Fitting a minibinder to a CENP-V/GFA domain protein

How does a small protein get hold of a surface made largely of loops and rich in methionine? Methionine is greasy but flexible, and loops expose backbone groups that need hydrogen bonds once water is pushed aside. That was the problem posed by our target, a CENP-V/GFA domain-containing protein from Pseudomonadota.

The target sequence was: MATTFSGGCLCGRVRYTCTAEPMMAGHCHCEDCRRSSGTGHSSHLAVSADHVSMTGTTKAYVRPSASGNPVTRAFCPECGAPVFSTNPTLPGLLFLRASSLDDLEVFKPQMHVWTMRAPTWDAPSGVLPAYDKMPPGM

The 91-residue minibinder started as: GIYIFLPKNPGMRLFALKFNDKSFVAPAKKAKLVEEKSKDNKKYELIVEKKGEEYTVFIEIKDGRAKVKISNDTYSETLSGPLKTEFDWHI

Folding the sequences together gives this model.
Amino acid sequence: MATTFSGGCLCGRVRYTCTAEPMMAGHCHCEDCRRSSGTGHSSHLAVSADHVSMTGTTKAYVRPSASGNPVTRAFCPECGAPVFSTNPTLPGLLFLRASSLDDLEVFKPQMHVWTMRAPTWDAPSGVLPAYDKMPPGM
Amino acid sequence: GIYIFLPKNPGMRLFALKFNDKSFVAPAKKAKLVEEKSKDNKKYELIVEKKGEEYTVFIEIKDGRAKVKISNDTYSETLSGPLKTEFDWHI
Repeated sequence: MATTFSGGCLCGRVRYTCTAEPMMAGHCHCEDCRRSSGTGHSSHLAVSADHVSMTGTTKAYVRPSASGNPVTRAFCPECGAPVFSTNPTLPGLLFLRASSLDDLEVFKPQMHVWTMRAPTWDAPSGVLPAYDKMPPGM
Repeated sequence: GIYIFLPKNPGMRLFALKFNDKSFVAPAKKAKLVEEKSKDNKKYELIVEKKGEEYTVFIEIKDGRAKVKISNDTYSETLSGPLKTEFDWHI
């Protein structure tokens, strides 16, 4: 069954549709996600960029991560709402902000990552797996 | 070394392969364990989709090394090297 969902910024100037299922979904507690979300974490859906159509113009802020890789965070320049991020070490992915979704139930979180940075007032909750950093590979 | 992230849980579809400066990232079906000779010697198979094309991915883990073959009818690439279990990345 084909998946289609939509979202956008607060003011509606930036809109998107995605025609594929999210590949991964979760909560990130790293410092950059905290500062760029305005709370103790941010929530993301990883999708293939090839399946996202976007209208409107985002502004990008590029910041090297602790490992030196530039992470691009895109937001609406009119209302400031974050929309997605990208990392060149994960080419072809967009990390859509769950807060930008029209249908909030599309976001089905599977884990908390970077919990070593989580503040006590926004601790990982529930029964989801929690990882100090990213989940280990094989 | 070779870092391999497999989709393990229901609903998770991310496959990521990192080797030196190269990356292969694609949605995938859950990996299937197709052979286990020991805890240190295993083989996996999964199907990934990238830009409308399906690829078969075979992964062999043997005593701390990984060998990965990505192929379809007209394409084949094999990578091998030490297996790495950690990779710091951010979103």

Every structure and every effect on binding here was computed from a predicted interface, and none was measured. Each design was built on the best one so far, which I will call the reference. Residues are the binder's unless I assign them to the target.

We began with I4Y and H90I, and the edited binder was predicted to bind less strongly. In the first strand, I4 had made a backbone hydrogen bond with target M138. Tyrosine still touched that methionine but lost the bond, and neighbouring Y3 let go of target P135 and G137. In the binder's tail, isoleucine kept the histidine's contacts, so the trouble may have lain in the strand.

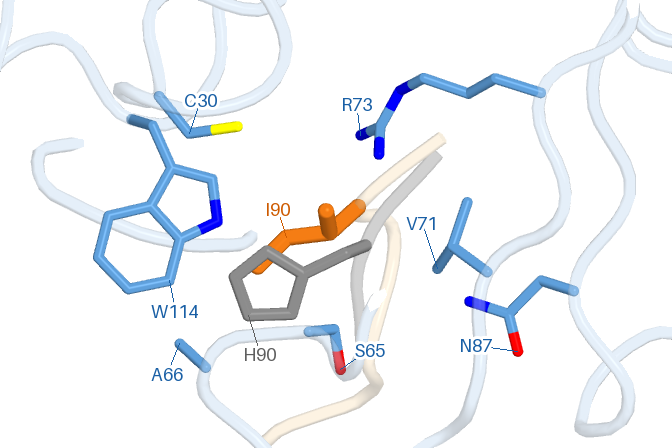
H90I is shown near target S65, A66, N87 and W114, with the old side chain gray, the new one orange and target residues blue. These views use one predicted model apiece and draw its polar contacts as dashes; a bond that most other predictions lack is treated as absent in the text.

Checked in silico, Y3M with R13G looked like a downgrade. Methionine did not keep the tyrosine's hydrogen bond to the backbone of target P135. Glycine gave up the loop arginine's salt bridge with target E21 and its backbone bond with target M23. Nearby G11 and M12 lost contacts too, as though the loop had slackened.

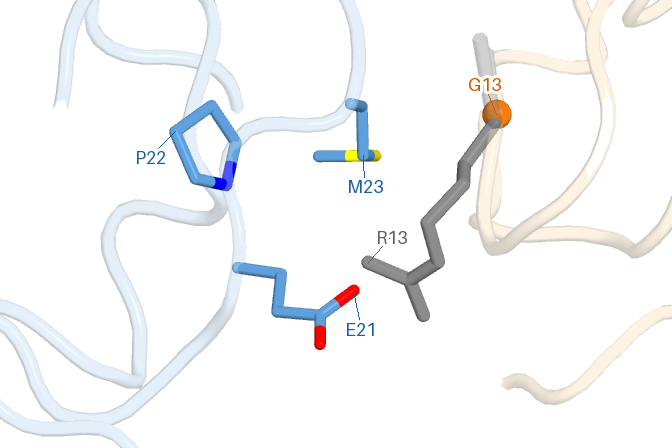
R13G is shown beside target E21, P22 and M23.

With Y3L and I4K, the complex was expected to be far less stable. The original pair had held target P135, G137 and M138. The variant could not be placed reliably, so I can only suggest that lysine's charge was unwelcome against a methionine.

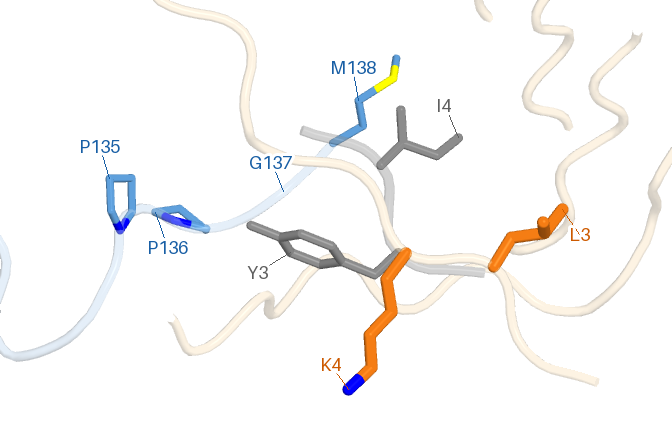
Y3L and I4K are laid onto the earlier pose, beside target P135 through M138.

For predicted binding, D88K with I91T was very harmful, and no trustworthy arrangement emerged. D88 had formed a salt bridge with target K133, which a lysine would tend to repel. I91, the terminal residue, had nestled among target C28, H44 and F95, where threonine would offer less nonpolar surface. Either edit could have been responsible.

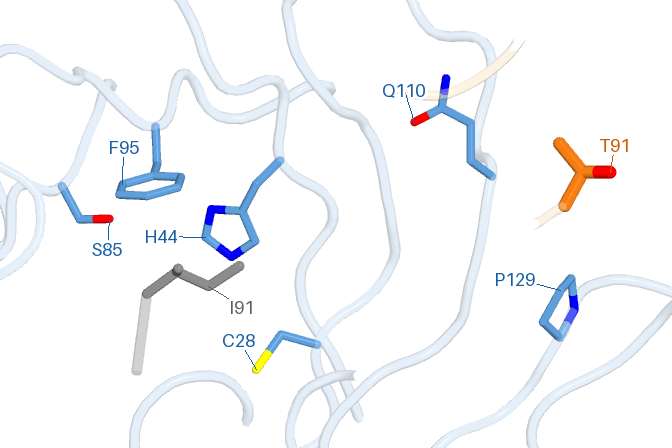
I91T is overlaid on the earlier pose, near target C28, H44, S85 and F95.

Edited by M12Q and W89R, the binder was predicted to bind far more weakly. Both loop residues had rested on methionines, M12 on target M24 and M111, and W89 on target M24 and M134 as well as target L90. Polar replacements plausibly suited those oily surfaces poorly, although the new geometry was too uncertain to tell.

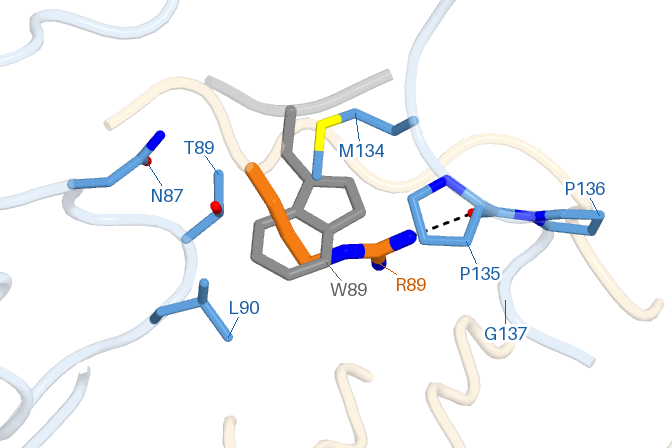
W89R is shown with target N87, T89, L90 and M134.

In the computation, T85F with I91S looked like a large downgrade, again without a dependable pose. T85 had bonded backbone to backbone with target G137. Serine at the terminus probably left the isoleucine's pocket underfilled, but the bulky phenylalanine may also have disturbed the tail.

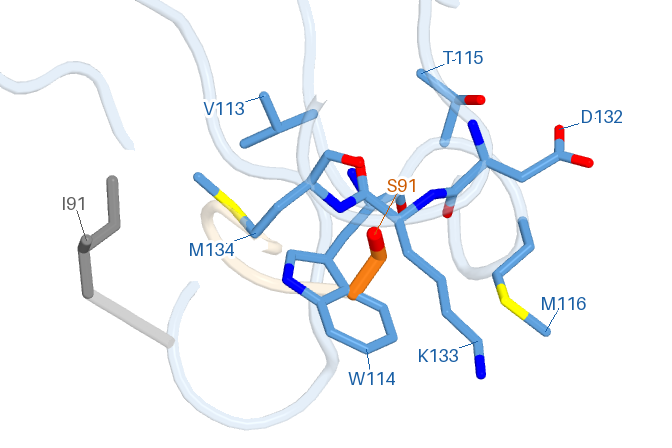
I91S is laid onto the earlier pose, with target V113, W114, K133 and M134.

Once the binder acquired I4L and N9L, the modelled complex was more stable. Loop residue N9 had lacked a steady partner, whereas leucine reached target M111 and P129, both good company for a hydrocarbon side chain. L4 stayed against target M138 without the old backbone bond, and L6 gained a backbone bond to target G137 as Y3 disengaged. Both edits were carried into the new reference.

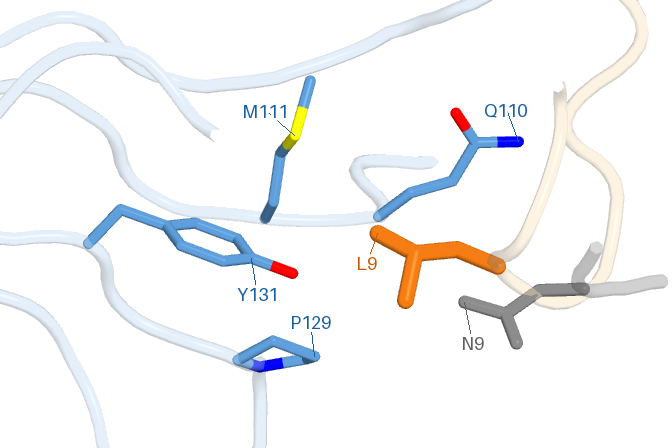
N9L is shown among target Q110, M111, P129 and Y131.

For predicted binding, H90L with I91S was inconsequential, and the reference stood. Notice what moved, though. Histidine had lain against target C30, S65, W114 and M134, but leucine shifted into the pocket of target C28, H44 and F95, while serine only grazed its surroundings. The pocket apparently accepted a nonpolar side chain from either position, which may explain why I91S was tolerated here.

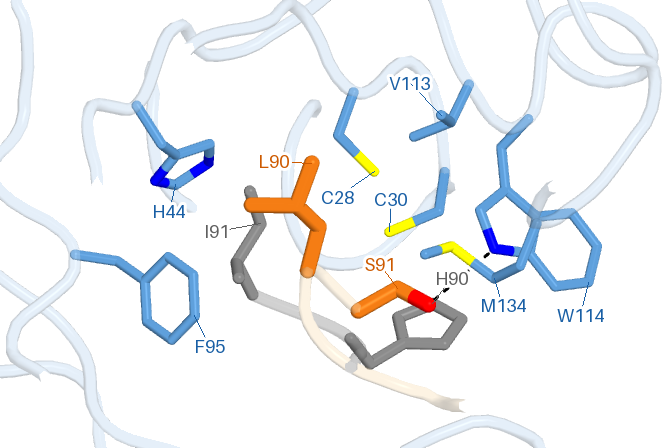
H90L and I91S are shown with target C28, H44, F95 and W114.

Given K8V and L14W, the binder was expected to bind much less strongly. K8 had hydrogen-bonded to the backbone of target M138, which valine's side chain cannot do. L14, in the second strand, had fitted against target M23, M24 and L93. Tryptophan may have been too large there, but no reliable placement was available to show it.

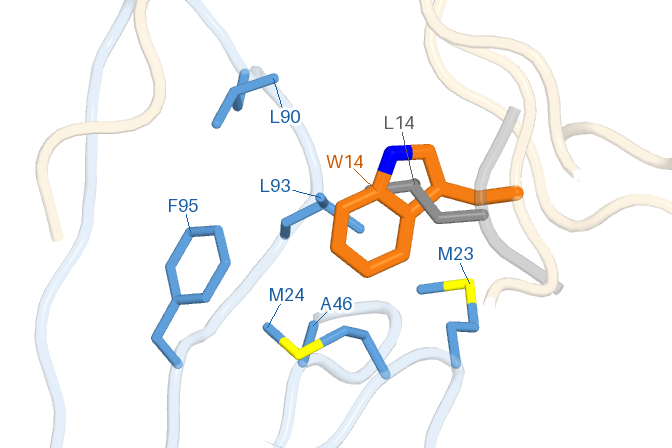
L14W is shown among target M23, M24, L90 and L93.

Examined computationally, K8I with D88Y looked like a step down. Isoleucine kept touching target M138 but lost the lysine's hydrogen bond. In this reference, D88 had hydrogen-bonded to target S65, N69 and N87, and tyrosine traded that network for contact with target W114 and K133. Nonpolar surface seemingly did not repay the lost polar bonds.

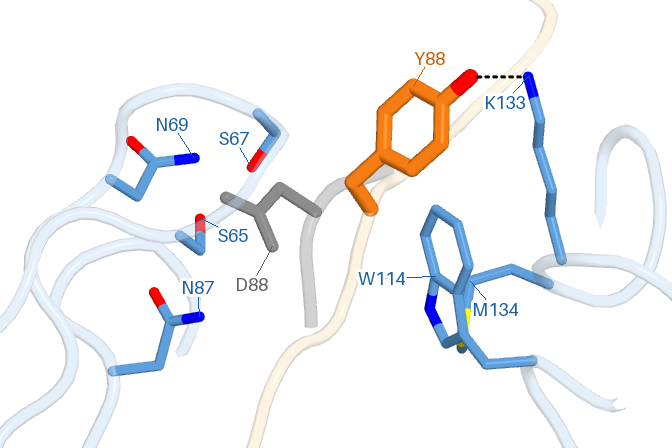
D88Y is shown with target S65, N69, N87, W114 and K133.

With P27F and F87R, the complex was predicted to be far more stable. In the third strand, proline had touched only target M23, while phenylalanine also covered target E21. In the tail, F87 had leaned on target T89 and L90. Arginine instead formed a salt bridge with target D132, lay along target K133 and P136, and bonded to the backbone of target M134. Its long stem and charged tip seemed well matched to that stretch, though the credit belonged to the pair. This design became the reference.

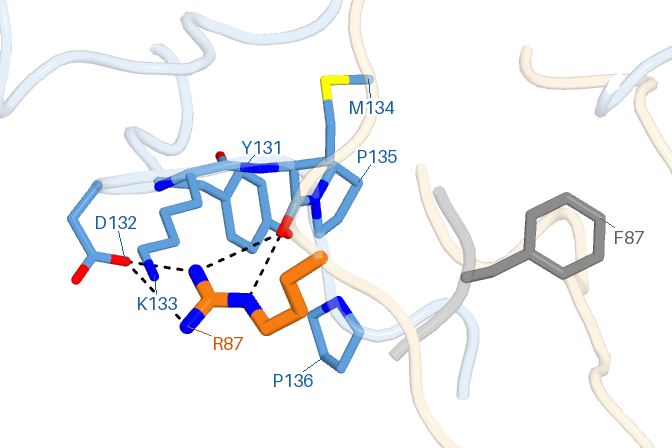
F87R is shown near target D132, K133, M134 and P136, with the old binder laid onto the new pose.

For computed binding, R13Y with F27Y was harmful. Y13 still hydrogen-bonded to target E21, but a neutral ring could not supply the salt bridge. Y27 kept target M23 and lost target E21, so both edits may have loosened the hold on that glutamate.

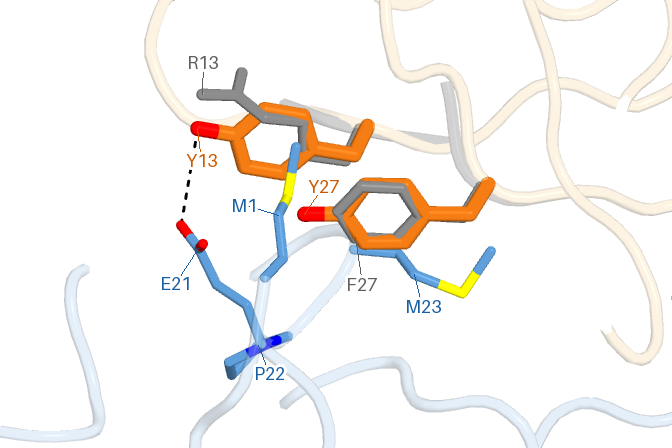
R13Y and F27Y are shown beside target E21, P22 and M23.

Carrying L9M and D88V, the binder was predicted to bind far less strongly, and its position became uncertain. L9 had covered target Q110, M111 and P129, and D88 had returned to its salt bridge with target K133. Valine removed that charge, and methionine may have fitted less snugly than leucine.

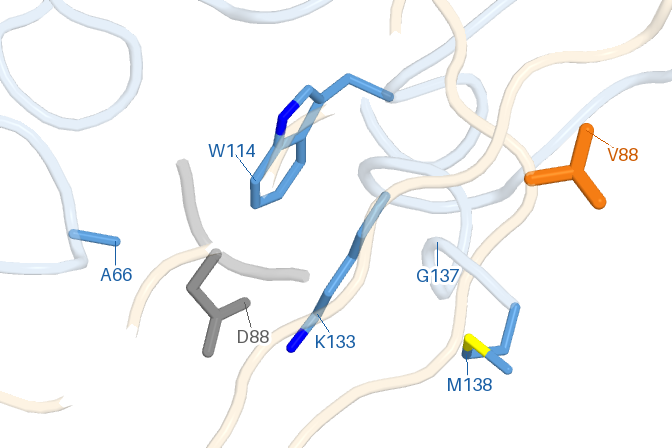
D88V is overlaid on the earlier pose, with target A66, W114 and K133.

In silico, L4I with E86D looked like a wash and was not kept. Either isomer at position 4 rested on target M138, and either acid at loop position 86 merely brushed target P135. This hinted that N9L had mattered more than I4L in their earlier joint gain.

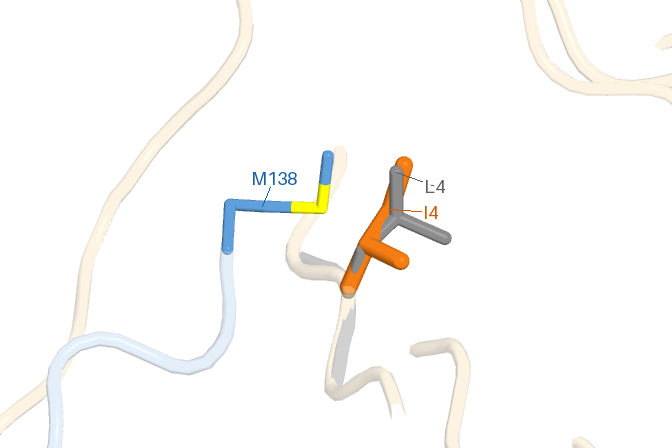
L4I is shown against target M138.

After R13F and V25P, the modelled complex was less stable. Phenylalanine preserved the backbone bond with target M23 but lost the salt bridge to target E21. Proline kept the valine's contacts with target L90, P91 and L93. The missing charge was one plausible cause, and proline's poor fit within a strand was another.

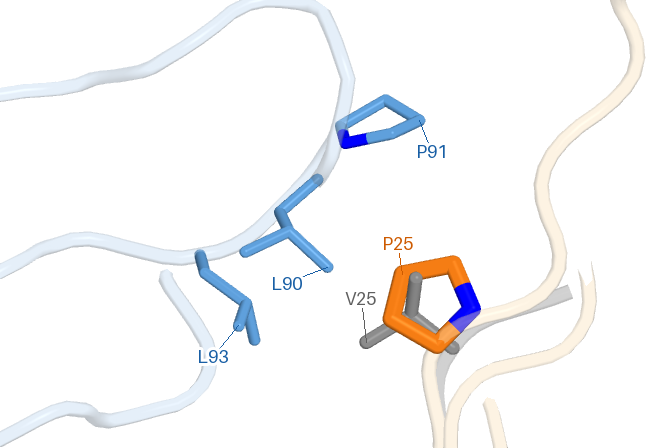
V25P is shown beside target L90, P91 and L93.

For predicted binding, I61M with E86L made little difference, and neither edit was retained. Methionine in the fifth strand met target M138 just as isoleucine had, and L86, like the glutamate, stayed at the fringe. F5 lost contacts while K18 gained some with target T89, perhaps in compensation.

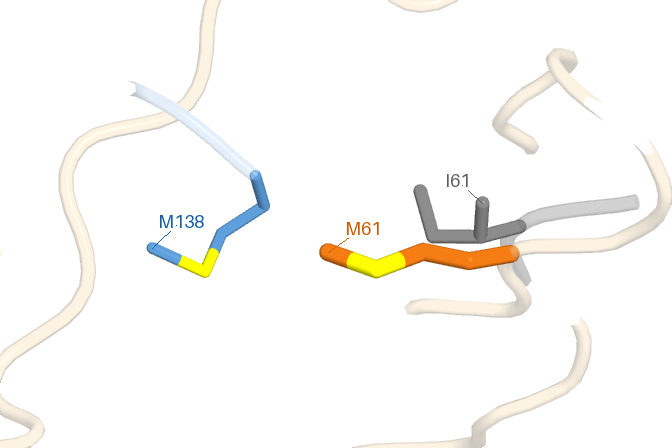
I61M is shown next to target M138.

Edited by W89F and H90K, the binder was expected to bind much more weakly. Yet phenylalanine still met target L90 and M134, and lysine kept the histidine's contacts with target C30, N87 and W114. These local contacts did not explain the drop. Farther away, L4 lost target M138 and F5 lost target P135 and G137.

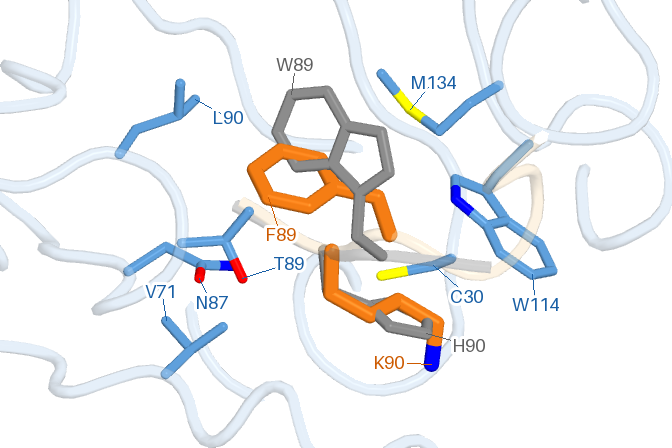
W89F and H90K are shown with target C30, N87, L90, W114 and M134.

Checked by computation, R13V with I91L looked like a downgrade. Valine could not pair with the charge of target E21. Leucine occupied the isoleucine's pocket and kept the backbone bond to target R73, but lost the one to target S85. Either polar loss could have contributed.

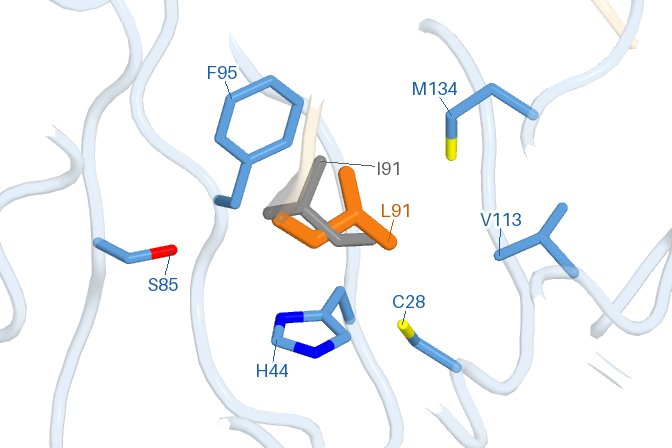
I91L is shown among target C28, H44, S85, F95 and M134.

With L4Y and E86R, the complex was predicted to be far less stable. Position 4 slid from target M138 to target G137, and Y44 and I61 lost that methionine too. Arginine, replacing a largely idle glutamate, gained a hydrogen bond to target S67. I suspect that the tyrosine ring disturbed the methionine's seat, since tyrosine here had accompanied a decline before.

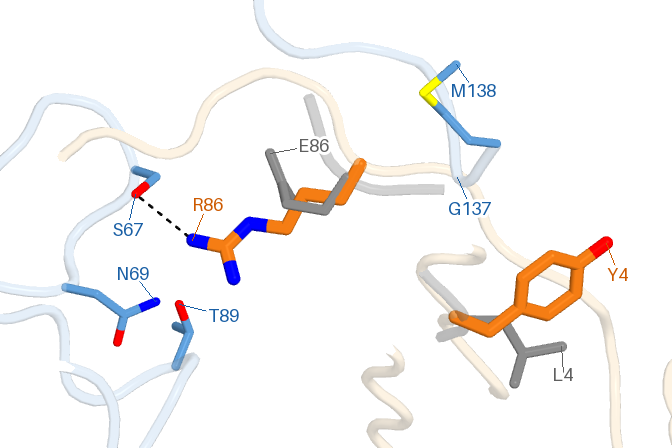
L4Y and E86R are shown with target S67, N69, G137 and M138.

The best design overall therefore carried I4L, N9L, P27F and F87R. It was predicted to bind far better than the starting binder, through a confidently modelled interface.

Its sequence was: GIYLFLPKLPGMRLFALKFNDKSFVAFAKKAKLVEEKSKDNKKYELIVEKKGEEYTVFIEIKDGRAKVKISNDTYSETLSGPLKTERDWHI

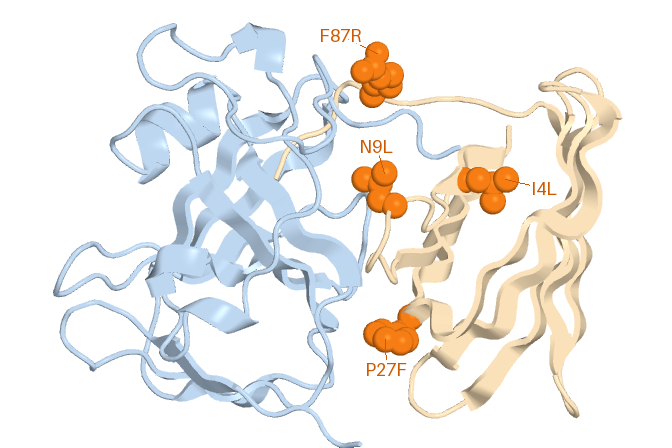
The whole final complex is shown with the target pale blue, the binder pale orange and the side chains changed by I4L, N9L, P27F and F87R as orange spheres.

So what did this target want? Because the edits came in pairs, the preferences at single positions remained inferences. The predictions favored nonpolar cover for its methionines: leucine or isoleucine at position 4, with Y44 and I61, around target M138; L9 and M12 on target M111; L14 and F27 on target M23; and W89 on target M134. They also favored a branched hydrocarbon in the pocket of target C28, H44 and F95, supplied by I91 or by leucine at position 90.

Around those patches, the predictions favored complementary charges, with R13 facing target E21, R87 facing target D132 and D88 facing target K133, supported by backbone bonds to target M23, M134 and G137. They disfavored designs that put tyrosine or lysine at position 4, tryptophan at 14 or proline at 25, replaced W89, left the pocket without a nonpolar occupant, or gave up the charge at 13 or 88.